# How side-chain swaps change a minibinder's fit to yeast Sec14

The binder covers a largely hydrophobic groove on the CRAL-TRIO domain of Sec14 cytosolic factor from Saccharomyces cerevisiae. A phenylalanine-rich helical stretch forms one wall, another helix faces it, and strand residues line the floor, with charged loops at one end. The 80-residue minibinder lays its second helix along this groove, while its first and third helices rest on the walls.

Target sequence: EKPLIAKFYPQYYHKTDKDGRPVYFEELGAVNLHEMNKVTSEERMLKNLVWEYESVVQYRLPACSRAAGHLVETSCTIMDLKGISISSAYSVMSYVREASYISQNYYPERMGKFYIINAPFGFSTAFRLFKPFLDPVTVSKIFILGSSYQKELLKQIPAENLPVKFGGKSEVDE

Starting binder sequence: NKEIDNLFKELLKQMKKFKKETKRKKKSGEISERDRERNQDKLLRIVIYAAIVLVIVDTGDPKEIIKSLKFIIEIVKDLM

Backbone model:
Amino acid sequence: EKPLIAKFYPQYYHKTDKDGRPVYFEELGAVNLHEMNKVTSEERMLKNLVWEYESVVQYRLPACSRAAGHLVETSCTIMDLKGISISSAYSVMSYVREASYISQNYYPERMGKFYIINAPFGFSTAFRLFKPFLDPVTVSKIFILGSSYQKELLKQIPAENLPVKFGGKSEVDE
Amino acid sequence: NKEIDNLFKELLKQMKKFKKETKRKKKSGEISERDRERNQDKLLRIVIYAAIVLVIVDTGDPKEIIKSLKFIIEIVKDLM
């Protein structure tokens, strides 16, 4: 059940960045809600998302803090836009909205670093239109990268912790 | 497309309103710095999705674009 969800809605944690943050991958262009709805329901999917967020707070961040030897309260997110479509973006927004509504008081996690990779042509320009609505601190955490993103990721994520598919040396799975 | 343009203008209007309200609520103590930071993280995701819609507006299905923009606008309103 969870392996099938990960296949059609690939979001997952893998190791840590140089500052001890858990690295979180969101492959938005690979989201296939149509196929996912065949193996689970929207309600069950939403419940899984909420439980995953709560697990980050209760278990993952404390474990990362212990491993790092200092408090870790933020994540390093890699959002992959390769293959992004309007339908996949809408699907992700729908689930994120519902999860946010339910877990608003239970998600103390903060963004530490946020990498957008394989950004389509024109994305940086489009993003710039909305940039004034974000705090400078929030903007400073965001890195918008095209198809040649690997060098920038490696500045923040040790090669041994970055999956091979994203330019590192870490073997993730089959 | 006129409707898409109008929805985009409405989205920008709502985002401006959100920024104004967040500043007021933080100054008055109605929200904490932690609350403000959480809202910024949520707004970032909204901005990313809006930018995606903008990038594909000329090549995408107009019905899906309109649906997505209306949805994004509602999410921004929910944040306030």

Every structure and binding verdict here comes from computation, not experiment. Each mutant is built on, and compared with, the best design so far, which I call the template.

## 1. Q40N

Binder Gln40, in helix 2, lies against target Leu134, Asp135 and Thr138, hydrogen bonding to the Asp135 backbone and to Thr138. With asparagine there, the mutant ranks slightly worse and is set aside. Asn40 bonds to both the backbone and side chain of Asp135 but loses the other two neighbors, probably because it is one carbon shorter.

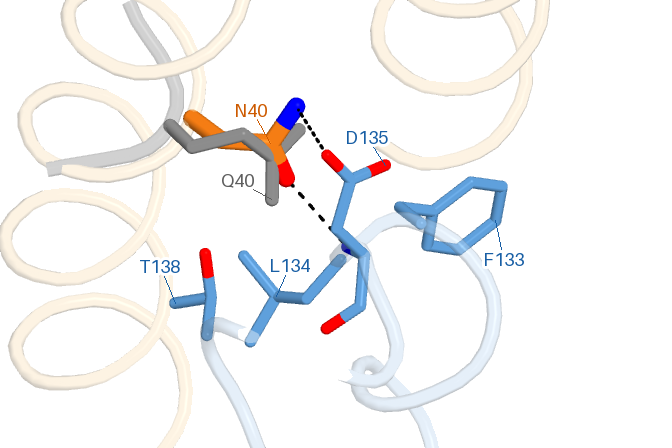
Q40N beside target Leu134, Asp135 and Thr138, with the old side chain gray, the new one orange and target residues blue. These views use one predicted model apiece and draw its polar contacts as dashes; some don't hold up in repeat predictions, and the text doesn't count them.

## 2. S68F

In helix 3, binder Ser68 only grazes target Ile86, Tyr90 and Met93. Phenylalanine scores about level with it, so the template stands. The ring reaches target Met93, Val96 and Arg97, but binder Tyr49 loses Met93, suggesting that packing is redistributed with little net gain.

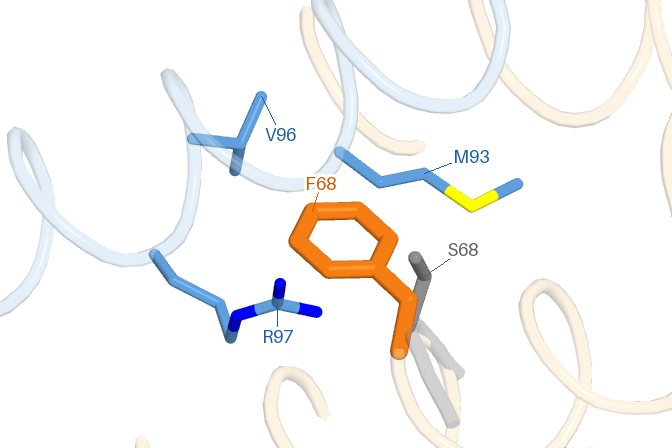
S68F with target Met93, Val96 and Arg97.

## 3. Q40L

This swap removes the amide that binder Gln40 uses to bond to target Thr138 and the Asp135 backbone. The mutant probably underperforms in silico, and glutamine stays. Leucine touches only Asp135, and its side chain cannot form hydrogen bonds, a plausible handicap at this polar edge of the groove.

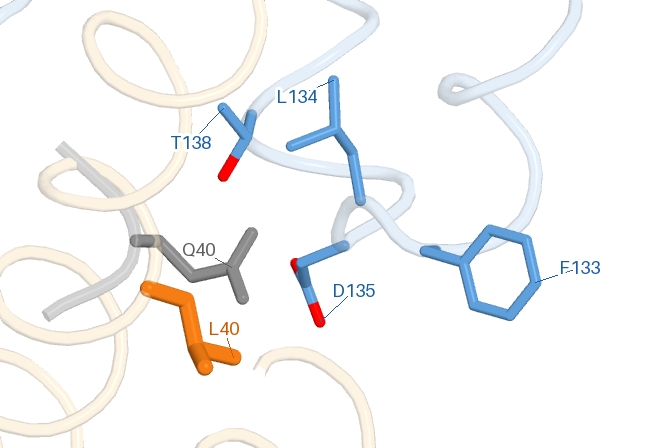
Q40L near target Leu134, Asp135 and Thr138.

## 4. E37Y

Binder Glu37, in helix 2, forms a salt bridge with target Arg110. Swapping it for tyrosine leaves the ranking about the same and the template unchanged. Tyr37 leans on target Glu109 instead, and binder Arg34 is no longer close to the like charge of Arg110, which may offset the lost bridge.

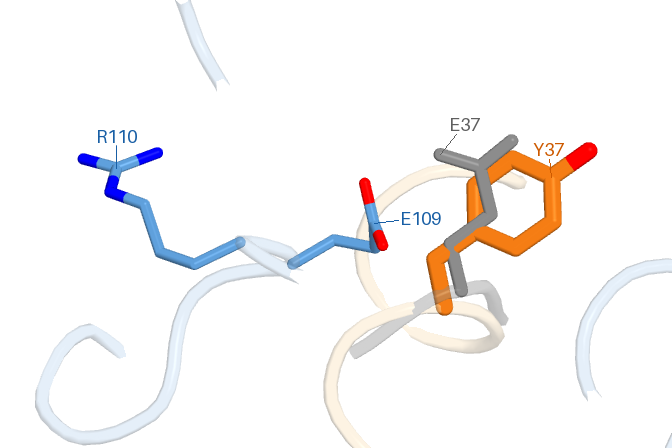
E37Y alongside target Glu109 and Arg110.

## 5. Y49W

Midway along helix 2, binder Tyr49 meets target Val92 and Met93. Tryptophan comes out roughly even and is not adopted. It contacts target Ala89, Tyr90 and Met93 and hydrogen bonds to the Ala89 backbone. Meanwhile binder Leu44 loses target Phe114, so accommodating the larger ring may carry a cost elsewhere.

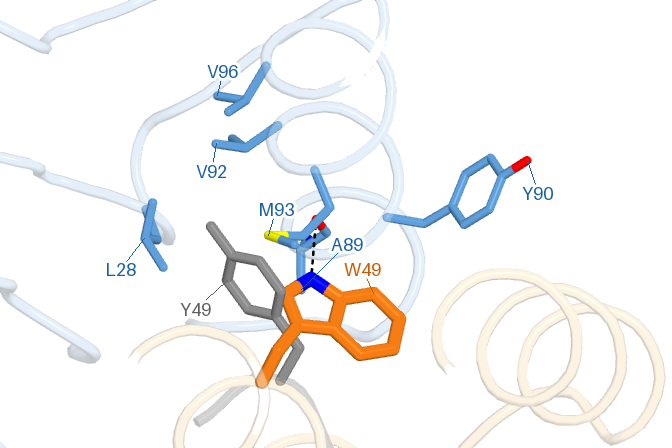
Y49W among target Ala89, Tyr90, Val92 and Met93.

## 6. M15I

From helix 1, binder Met15 covers target Phe130 and Phe133. The prediction hardly moves with isoleucine, so methionine remains. Ile15 covers the same two rings, which suggests that either hydrophobic shape can serve this patch.

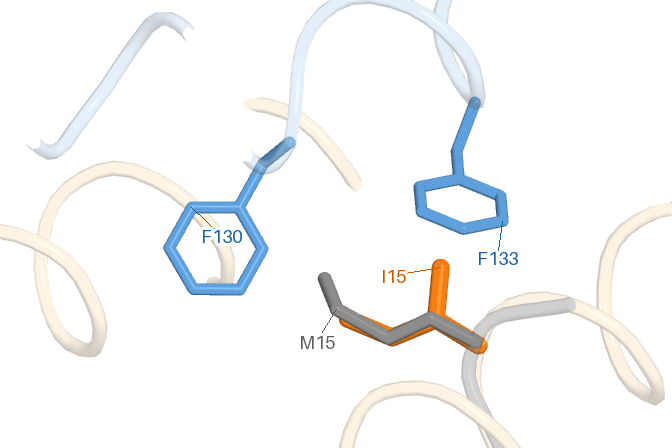
M15I against target Phe130 and Phe133.

## 7. L43A

Binder Leu43, in helix 2, rests on target Phe133 and Leu134. Cut back to alanine, it ranks about the same, and the template is retained. Ala43 makes only marginal contact with Leu134. The lost packing appears dispensable, perhaps because other binder residues also cover this wall.

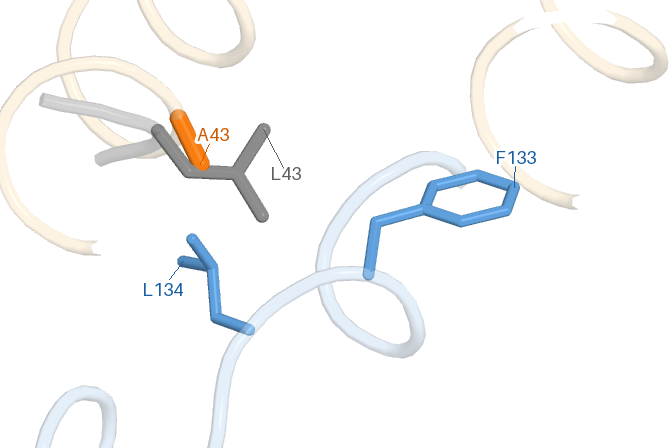
L43A next to target Phe133 and Leu134.

## 8. R36Y+K42M+I65T

Binder Arg36 makes a salt bridge with target Asp135, while Lys42 in the same helix and Ile65 in helix 3 have no consistent target partner. The triple mutant scores on a par with the template and is not kept.

Tyr36 hydrogen bonds to Asp135, Met42 finds target Met93 and Val96, and Thr65 brushes target Ile86. Gains and losses may cancel, but the individual effects cannot be separated.

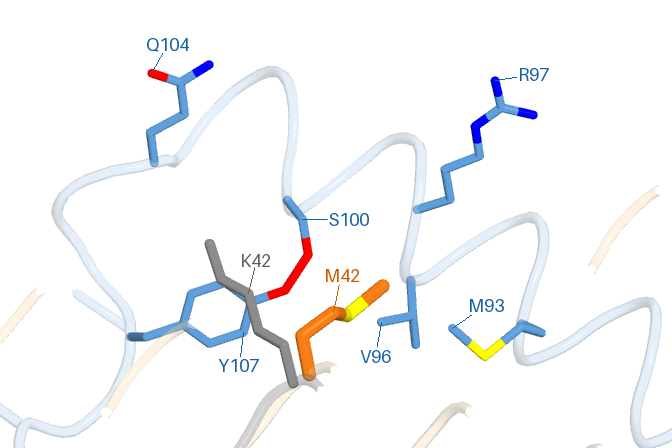
K42M with nearby target residues including Met93, Val96 and Tyr107.

## 9. M15W+V55E+F71Y

These swaps span all three binder helices. Met15 touches target Phe130 and Phe133, Val55 touches target Pro120 and Phe123, and Phe71 lies across target Tyr90, Met93, Ser94 and Arg97. The combination is predicted to destabilize the complex and is dropped.

Trp15 and Tyr71 keep their predecessors' partners, whereas Glu55 contacts only target Gly122. Placing a charge by a nonpolar patch is one likely cost. However, binder Leu12 also loses Phe130 and Phe133, possibly crowded out by the tryptophan, so no single swap can take the blame.

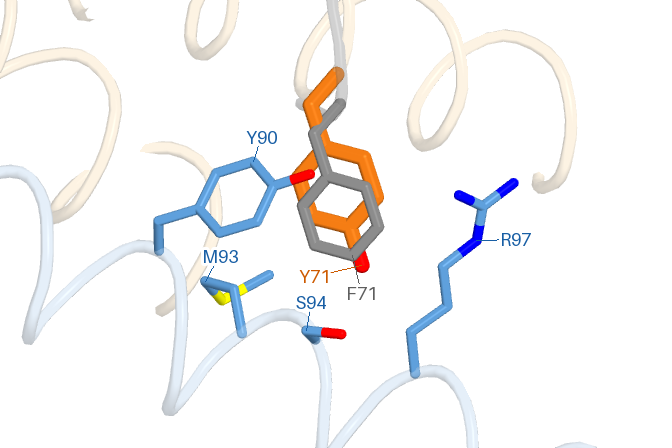
F71Y over target Tyr90, Met93, Ser94 and Arg97.

## 10. Y49F

Here binder Tyr49, the neighbor of target Val92 and Met93, loses just its hydroxyl. The mutant comes out ahead in the prediction and becomes the template.

Phe49 settles against target Ala89, Tyr90 and Met93. Tryptophan reaches those same residues without a benefit, so the partners alone do not explain the result. My inference is that this wall prefers a compact, wholly nonpolar ring, with no polar group to strip of water.

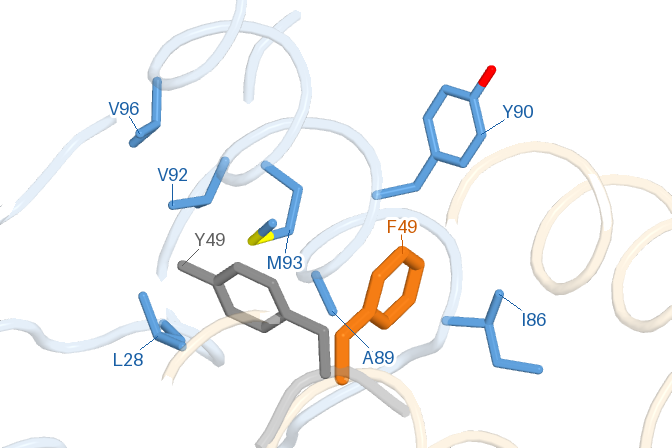
Y49F among target Ala89, Tyr90, Val92 and Met93.

## 11. I75S

On the Phe49 template, binder Ile75 in helix 3 only skims target Met93 and Arg97. Serine scores slightly above it and is carried forward.

Ser75 has just a faint contact with Arg97. Elsewhere, binder Lys16 gains target Phe133, and binder Glu74 loses its salt bridge to Arg97. The contacts offer no clear explanation, though a small polar residue may suit this peripheral position.

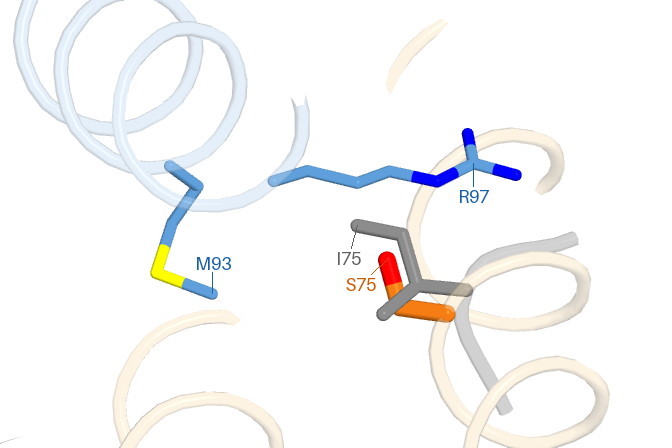
I75S near target Met93 and Arg97.

## 12. R36Y+V47I+I56Y

All three positions lie on binder helix 2: Arg36 pairs with target Asp135, Val47 sits against target Phe127 and Phe130, and Ile56 meets target Ile86. This mutant outperforms the template in silico, so the three swaps join Y49F and I75S.

Tyr36 lies against Asp135 and hydrogen bonds to it. Ile47 keeps both phenylalanines and adds target Leu134, while Tyr56 spans Ile86 and target Pro120. Fuller packing along the groove plausibly outweighs the lost salt bridges, which include the one from binder Asp78 to target Arg97. The credit belongs to the set, since none of these swaps is made alone.

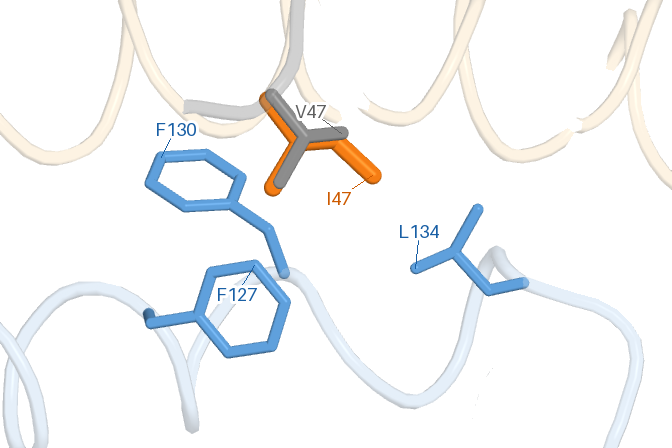
V47I facing target Phe127, Phe130 and Leu134.

## 13. R38G

Binder Arg38, in helix 2, leans on target Tyr107. Removing its side chain makes little difference to the ranking, and arginine stays. Gly38 scarcely reaches target Pro108, but salt bridges appear from binder Arg45 to target Glu109 and from binder Asp78 to target Arg97, perhaps compensating.

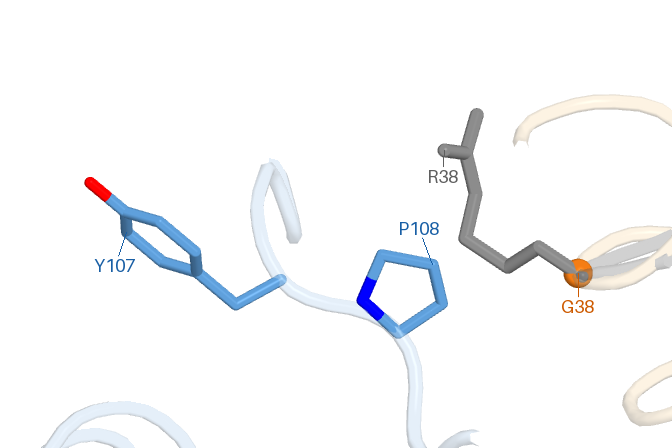
R38G beside target Tyr107 and Pro108.

## 14. A51I

Binder Ala51 points from helix 2 toward target Phe123, Ala126 and Phe127. Isoleucine ends up in a near tie and is not taken forward. It adds target Phe130, but binder Leu44 and Ile47 both lose Phe127. The extra bulk seems to take over surface that its neighbors already cover.

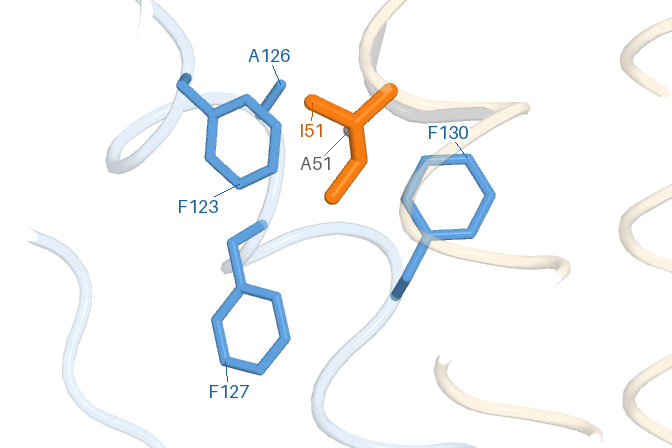
A51I amid target Phe123, Ala126, Phe127 and Phe130.

## 15. Y56L

Binder Tyr56 bridges target Ile86 and Pro120. With leucine, the complex is predicted to be about equally stable, so tyrosine remains. Leu56 keeps Ile86 and trades Pro120 for target Ser85. An aromatic ring here is therefore probably not essential to the gain in mutant 12.

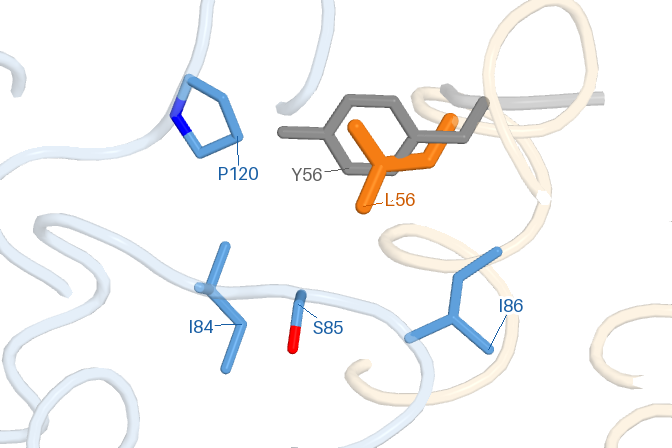
Y56L with target Ser85, Ile86 and Pro120.

## 16. L44W

Binder Leu44 reaches deep into the groove, touching target Met111, Phe114, Phe127, Leu134 and Ile142. Tryptophan ranks alongside it, leaving the template as it is. Trp44 holds all those partners and adds target Ile116, while binder Ala51 loses Phe127. The pocket apparently has room for a large ring without rewarding it.

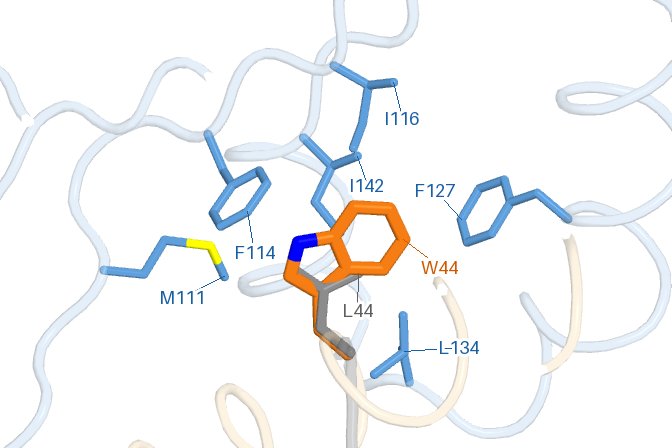
L44W surrounded by target Met111, Phe114, Ile116, Phe127, Leu134 and Ile142.

## 17. R34D

Early in helix 2, binder Arg34 forms a salt bridge with target Glu73 but also lies against the positively charged target Arg110. Reversing its charge is about neutral in the prediction, and the swap is not kept. Asp34 pairs with Arg110 and gives up Glu73, which looks like an even exchange.

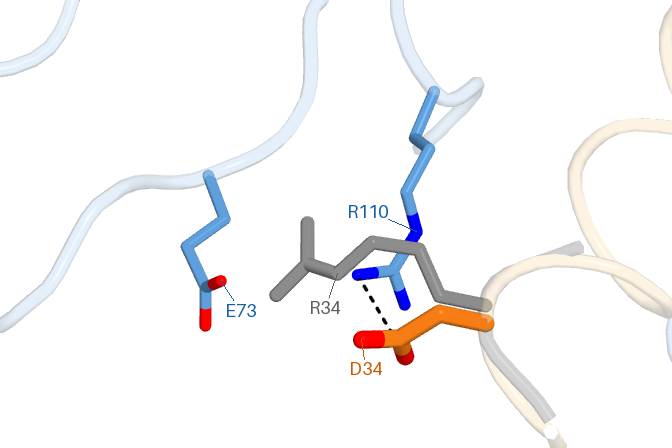
R34D with target Glu73 and Arg110.

## 18. Q40N

In the current template, binder Gln40 bonds to the backbone of target Asp135 and touches Asp135 and Thr138. Asparagine now scores about the same, and glutamine is retained. Asn40 preserves all these contacts. Unlike in mutant 1, glutamine already lacks the Thr138 hydrogen bond and the target Leu134 contact, so shortening it probably has less to cost.

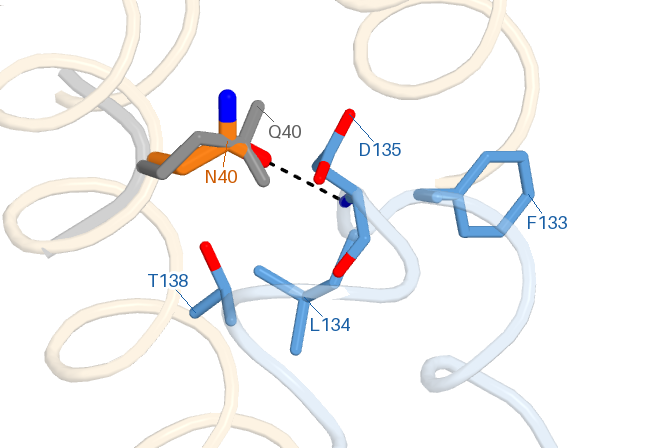
Q40N on the updated template, near target Leu134, Asp135 and Thr138.

## What the predictions favor

The best design is mutant 12, which carries R36Y+V47I+Y49F+I56Y+I75S and ranks far better than the start in the prediction.

Final binder sequence: NKEIDNLFKELLKQMKKFKKETKRKKKSGEISERDYERNQDKLLRIIIFAAIVLVYVDTGDPKEIIKSLKFIIESVKDLM

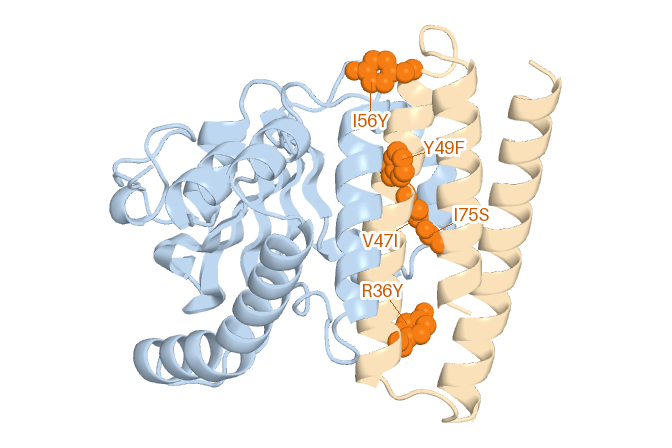
The whole final complex, with the target pale blue, the binder pale orange and side chains that differ from the start as orange spheres.

The predictions favor a hydrophobic central helix, with binder Leu44, Ile47, Ile48, Ala51, Ile52 and Val55 covering the groove floor and the target's phenylalanines. At binder position 49, phenylalanine is preferred to tyrosine or tryptophan, the clearest single-swap gain. Tyr36, Ile47 and Tyr56 are favored as a group, although leucine serves about as well at 56. On the flanks, binder Leu12 and Met15 supply nonpolar cover for target Phe130 and Phe133, and binder Phe71 lies across the opposite wall, with serine slightly preferred at nearby position 75.

At the polar end, the models favor an amide at binder position 40 that can bond to the target Asp135 backbone, with glutamine the safer choice across templates. The single swaps tried at binder positions 34, 37 and 38 change little.

The swaps to avoid are the M15W+V55E+F71Y combination and, probably, leucine at 40. Simply enlarging binder residues 44, 51 or 68 adds contacts without a predicted benefit, so judge any new contact together with what its neighbors give up.